# Mutational analysis of a minibinder against a DUF4440 protein

The target was a DUF4440 domain-containing protein from Algoriphagus.

Target sequence: MKSFITNTQLPLFLGLLLLGFSCQTPKQEISTNLQETVSADSLIQVWNKAWNSKDSTAISDFFNEQSVVIFSTNYIMTGKDSIMFKWVKNNLPNVSNLQTFKISSGNGQNLAYYSGTYSLDIVKNDSLLGTDKGIFTTVWKLQNDQNWKIENMIFGEYQEEE

Starting binder sequence: MGGPGALNRLFIMYILRQEIDRLRASGADPERLARLEALYEEHQRIIVRNYPDLKTPAAVDRAVAELFGD

Modelled complex:
Amino acid sequence: MKSFITNTQLPLFLGLLLLGFSCQTPKQEISTNLQETVSADSLIQVWNKAWNSKDSTAISDFFNEQSVVIFSTNYIMTGKDSIMFKWVKNNLPNVSNLQTFKISSGNGQNLAYYSGTYSLDIVKNDSLLGTDKGIFTTVWKLQNDQNWKIENMIFGEYQEEE
Amino acid sequence: MGGPGALNRLFIMYILRQEIDRLRASGADPERLARLEALYEEHQRIIVRNYPDLKTPAAVDRAVAELFGD
């Protein structure tokens, strides 16, 4: 009865334990959610935090050579170096209390978008000079290194009629 | 309610001022200079119209210099 010795040595219980994998819960997939799924909403929160903490390195990490920032007043900056040198360097010291309010956002596999309004305080030497509000939209692109970068960011005008 | 993108507009005015000053100093491209001066003035009028704390063209120019000129 050589077949019994061979089957008895291979644990059929291991095969039955594999059938027990059908009881796996999706909770394991949820536990890795923050690293595997980066939402447009979370990207904007990191952006806001970087401006509010005056973290120019964190802001710079959102741009590459393809990044474009467009102001509705026909001013266009292309590439990380132009965006950082012209816009961010000049404005980061003067922005406080940046808040964004979502109108629409979504994620595809390698693109994400967020459109909304913003408000911020204009400051100089710790003095409040005024407030600023506007509209913006962003498109984000997933890079080969799995980091998200701004493909384009467009600022529009938002004027209350009253 | 808030004004439309005042910080961004003041920043654009700063960038325009730098290019205007460069063209004036060089004497080059008077048509471009005139166009940039018109753009600067249009942005300035929008600020004066929409921002209660910046009521005059001179006040707008001072804000640009205060925010970005250091």

Nothing was tested at the bench, and all structures and binding outcomes are computed predictions.

1. G2S/G3A/A6S left predicted binding essentially unchanged. Binder residues 2 and 3, in the N-terminal loop, only grazed the target before and after. In helix 1, Ser6 kept alanine's backbone hydrogen bond to the target's Asp132 and added another, to no evident benefit. The starting design remained the incumbent, the best design so far.

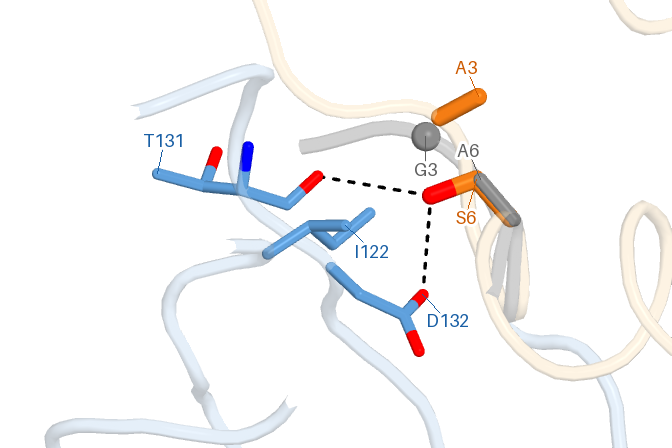
A6S and G3A near the target's Ile122, Thr131 and Asp132, with old side chains gray, new ones orange and target residues blue. The close-ups each come from a single predicted structure, whose polar contacts are dashed; the text counts only contacts that most of the models share.

2. P4Q/L7H/L67Y was predicted to bind far worse and was discarded. Pro4 had rested on the target's Glu157, while Leu7 and Leu67, from helices 1 and 3, had both packed on its Ile122. The variant could not be placed reliably, perhaps because more polar rings suited that hydrophobic patch poorly.

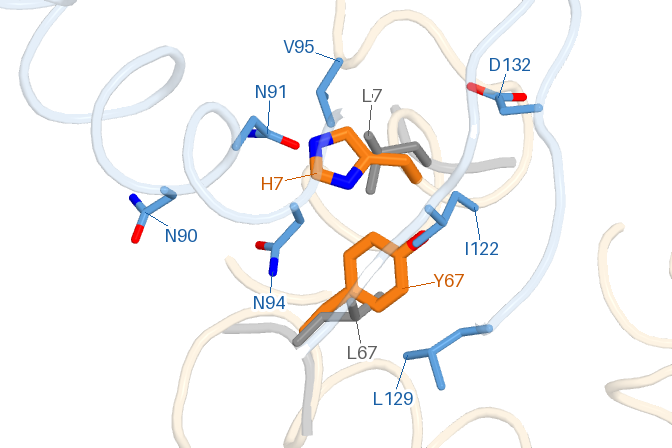
L7H and L67Y, laid onto the earlier pose, near the target's Asn94, Ile122 and Asp132.

3. F11R was expected to be a much weaker binder and was rejected. Phe11, in helix 1, had packed against the target's Phe71, Tyr75, Lys86, Trp87, Asn90 and Asn91. Arginine alone left no dependable binding pose, probably because a flexible, charged chain could not replace a ring in this aromatic-rich pocket.

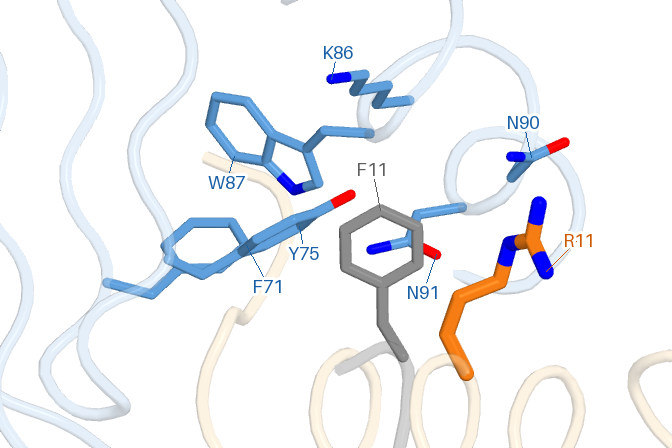
F11R among the target's Phe71, Tyr75, Lys86 and Trp87.

4. With Y51F, the design was predicted to bind better and became the incumbent. Tyr51, in the loop after helix 2, had hydrogen-bonded to the backbone of the target's Thr131. Phenylalanine, lacking the hydroxyl, packed on Ile122 and Gly130 instead, suggesting that nonpolar contact was worth more here than the hydrogen bond.

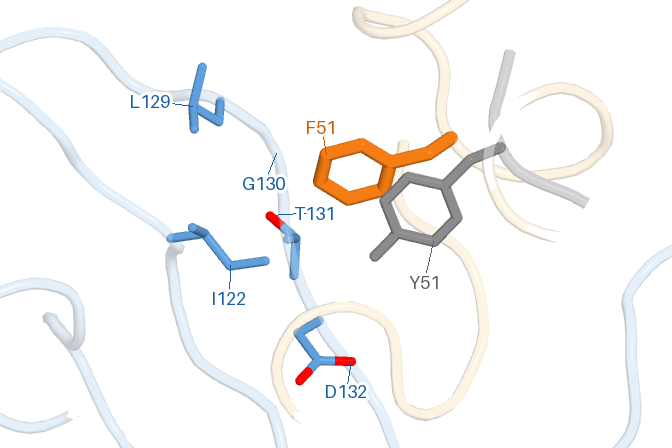
Y51F beside the target's Ile122, Gly130 and Thr131.

5. G2S/G5N/A6V yielded what was expected to be a stronger binder, and all three mutations were kept. Ser2 reached the target's Gln159. Asn5 retained glycine's backbone pairing with Lys133 and added hydrogen bonds to Tyr118 and the Gly156 backbone, while Val6 added packing on Ile122 and Asp132. Polar anchoring and extra hydrophobic bulk may both have helped, but this step did not separate them.

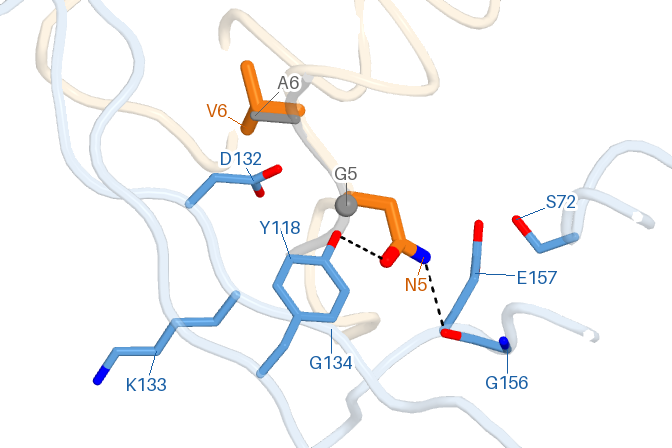
G5N and A6V near the target's Tyr118, Asp132, Lys133 and Gly156.

6. R9Y/L67V/F68W was predicted to bind much worse and was set aside. Arg9 had formed a salt bridge with the target's Glu157, which uncharged tyrosine could not reproduce. In helix 3, Leu67 had packed on the target's Asn94 and Ile122, and Phe68 on Asn90 and Asn91. No trustworthy complex emerged, so the lost charge and altered side-chain sizes all remained possible causes.

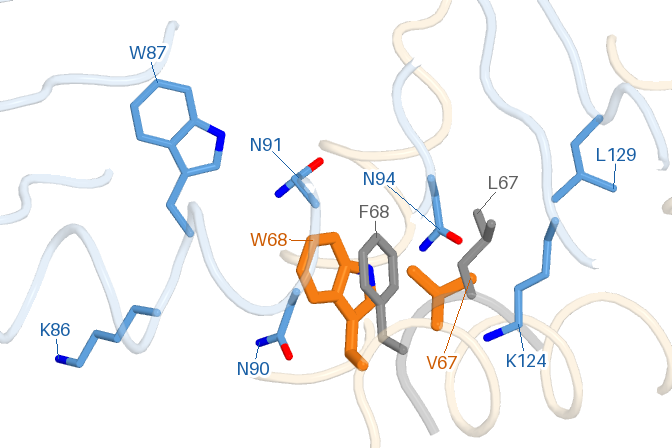
L67V and F68W near the target's Asn90, Asn91 and Asn94.

7. The M1R/L7I/L67M variant was expected to be a far weaker binder and was not retained. Arg1 lost methionine's backbone hydrogen bond to the target's Gln159, and the binder's Ile15 and Leu54 came away from Tyr75 and Leu129, respectively. Yet Ile7 and Met67 kept the leucines' contacts and added others, so the contacts did not readily explain so large a decline.

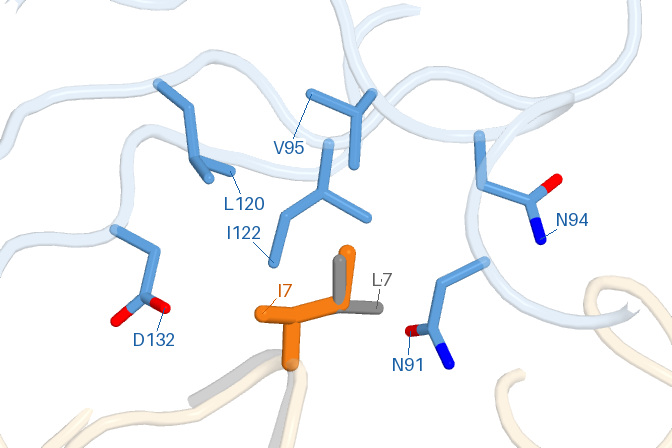
L7I beside the target's Asn91, Leu120 and Ile122.

8. N5V/V6G/F11R was predicted to bind far worse, gave no credible pose and was dropped. Valine lacked the amide with which Asn5 had bonded to the target, and glycine removed the side chain that had covered the target's Ile122. Their cost could not be judged, since F11R alone had produced a similar result in step 3.

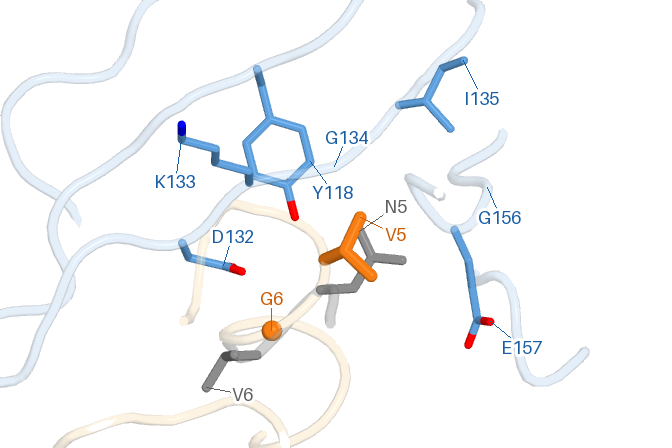
N5V and V6G, laid onto the earlier pose, near the target's Tyr118, Asp132 and Gly156.

9. After I12Y/Y14S/A63I/L67Q, the design was expected to be a much weaker binder, and the incumbent stood. Gln67 exchanged leucine's packing on the target's Asn94 and Ile122 for a hydrogen bond to Asn91, while Tyr12 shifted from Phe71 to Thr73, keeping Tyr75. Ile63 gained packing on Leu129, and binder position 14 made no lasting contact either way. Lost hydrophobic packing was a plausible cause.

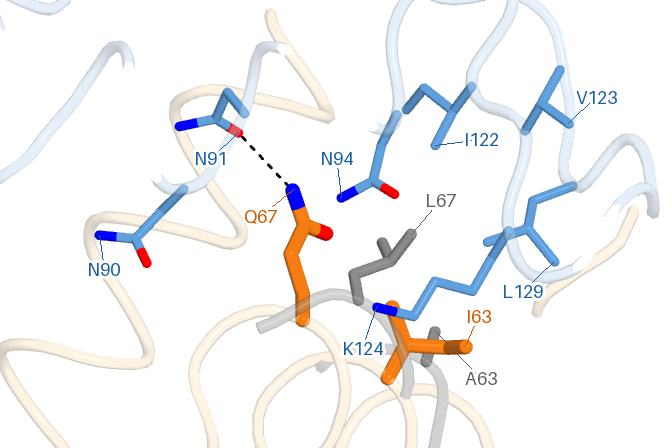
L67Q and A63I near the target's Asn91, Asn94, Ile122 and Leu129.

10. D53P/F68Y was predicted to bind better and replaced the incumbent. Tyr68 preserved the ring's packing on the target's Asn90 and Asn91 and added a hydrogen bond to the latter. Pro53 kept aspartate's contact with Leu129 but not Gly130. Proline may have stiffened the binder's loop and removed a charge beside a hydrophobic residue, although neither mutation was tried alone.

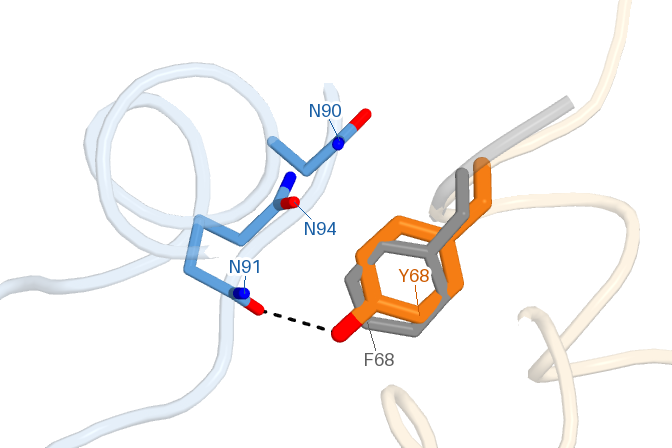
F68Y against the target's Asn90, Asn91 and Asn94.

11. I12V/L39R/H43Q/Y68F was expected to be a stronger binder and was carried forward. The smaller Val12 kept the target's Phe71 and Tyr75 and also reached Thr73. In helix 2, Arg39 came to brush Thr73, while Gln43 touched it less than histidine had. Restoring Phe68 removed the hydrogen bond to Asn91, which thus appeared dispensable. The binder's Gly3 also gained a backbone pairing with Tyr158, but the source of the improvement was not isolated.

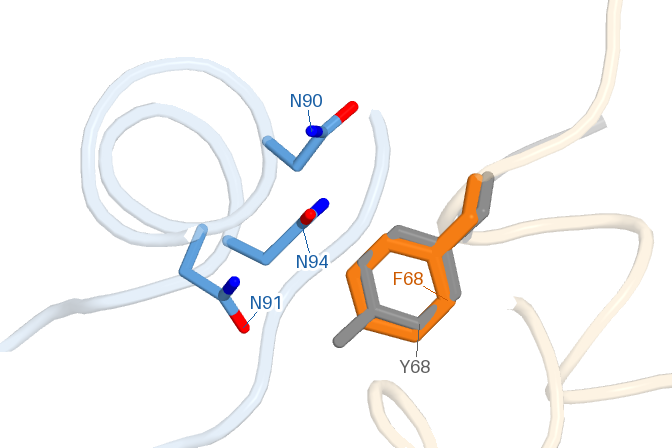
Y68F against the target's Asn90, Asn91 and Asn94.

12. L7I/F51L/E66L/F68L was predicted to bind much worse and was abandoned, with no reliable pose. Leucine replaced the rings that had lain on the target's Leu129 and Gly130 (Phe51) and on Asn90 and Asn91 (Phe68), while isoleucine moved the branch point of a side chain touching Ile122. Hydrophobicity without matching shape may have been insufficient. Glu66 had bonded to the target's Lys124 through its backbone, making its side chain's role unclear.

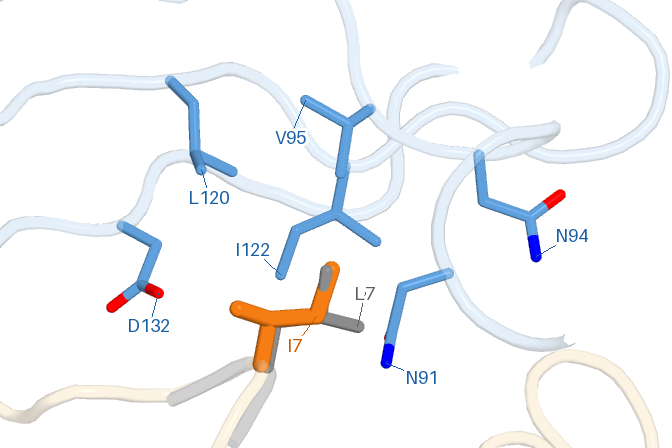
L7I near the target's Asn91, Ile122 and Asp132.

13. L10F/F11L/R39A produced a design expected to be a weaker binder, and it was not adopted. Phe10 made new contacts with the target's Ile122 and Leu129, and Ala39 lost arginine's marginal contact with Thr73. Leu11 held Trp87 and Asn90 and picked up Phe71, but released Lys86 and Asn91. Leucine may have filled the pocket less well than phenylalanine.

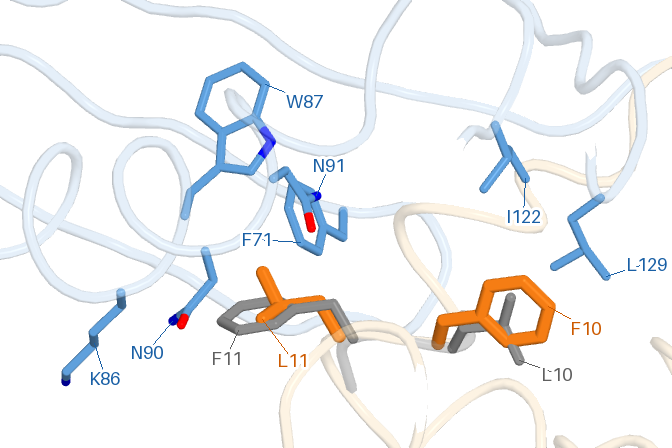
F11L and L10F near the target's Phe71, Trp87, Ile122 and Leu129.

14. For P4A, predicted binding was about the same, so the incumbent was unchanged. Pro4 had packed on the target's Lys133 and Tyr158, whereas alanine formed a backbone hydrogen bond with Lys133. The proline ring therefore seemed inessential in this loop.

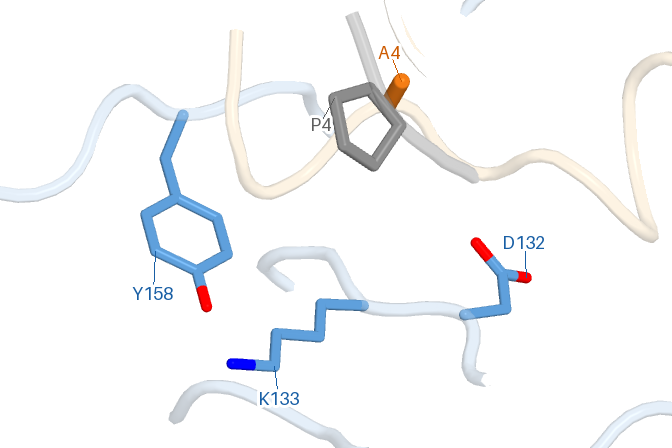
P4A beside the target's Asp132, Lys133 and Tyr158.

15. S2P/N5P/N8D/F11R was predicted to bind far worse and was rejected. Ser2 had touched the target's Glu157 and Asn8 its Phe71. Proline lacked both the side-chain amide and the backbone NH available to Asn5, and Asp8 introduced charge where an aromatic ring had been the partner. No convincing complex formed, though F11R could again have accounted for that.

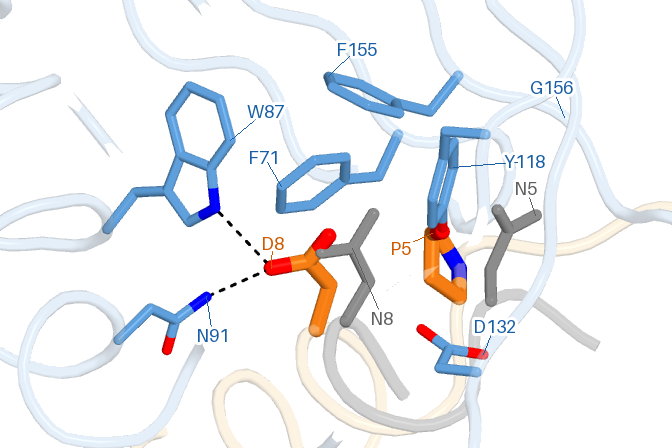
N5P and N8D near the target's Phe71, Tyr118, Asp132 and Gly156.

16. With F11Y/Q43R/F51L/E66A, the design was expected to be a far weaker binder and was discarded. Tyr11 kept the ring's packing and added hydrogen bonds to the target's Asn90 and Lys86 backbone. Arg43 packed on Thr73, and Ala66 preserved the backbone bond to Lys124. Leu51, however, lost phenylalanine's hold on Leu129 and Gly130. That loss, or the cost of burying a hydroxyl at position 11, may have outweighed the new contacts.

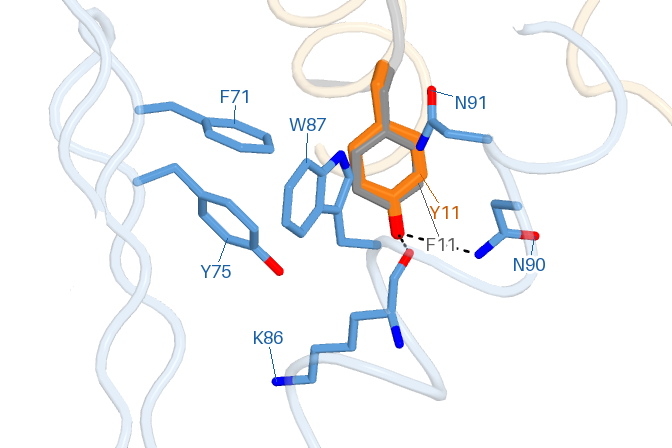
F11Y among the target's Lys86, Trp87, Asn90 and Asn91.

The best design came from step 11 and carried G2S/G5N/A6V/I12V/L39R/H43Q/Y51F/D53P. It was predicted to bind far better than the starting design, with a confidently modelled interface.

Final binder sequence: MSGPNVLNRLFVMYILRQEIDRLRASGADPERLARLEARYEEQQRIIVRNFPPLKTPAAVDRAVAELFGD

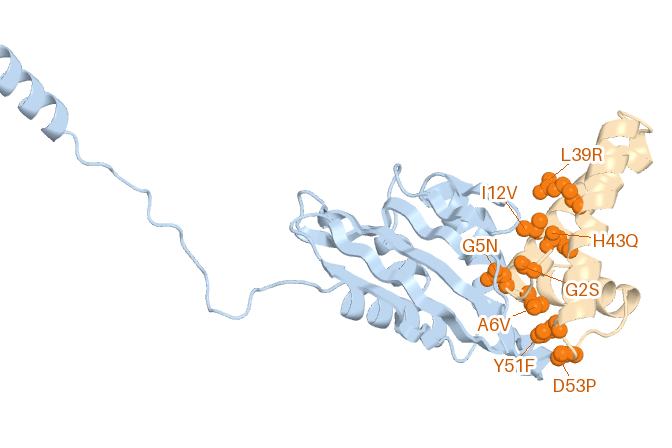
The final complex, with the target pale blue, the binder pale orange and side chains that differ from the start as orange spheres.

The predictions favored phenylalanine at binder position 11, against the target's Trp87, and at 51, against Leu129 and Gly130. These positions had the clearest support, from single mutations. Combined mutations pointed to aliphatic side chains around the target's Ile122 (Val6, Leu7 and Leu67), valine at 12 against Phe71 and Tyr75, proline at 53 on Leu129, and phenylalanine or tyrosine at 68 over Asn90 and Asn91. Polar anchoring came from the binder's N-terminal backbone, from Asn5 bonding to Ser72, Tyr118 and Gly156, and from Arg9 pairing with Glu157. Position 4 accepted proline or alanine.

The models argued most directly against arginine at binder position 11. Every variant that replaced Leu7 or Leu67, or put leucine at 51, was also predicted to bind far worse, though always alongside other mutations. Extra hydrogen bonds did not reliably help, and the predictions disfavored trading hydrophobic packing to obtain them.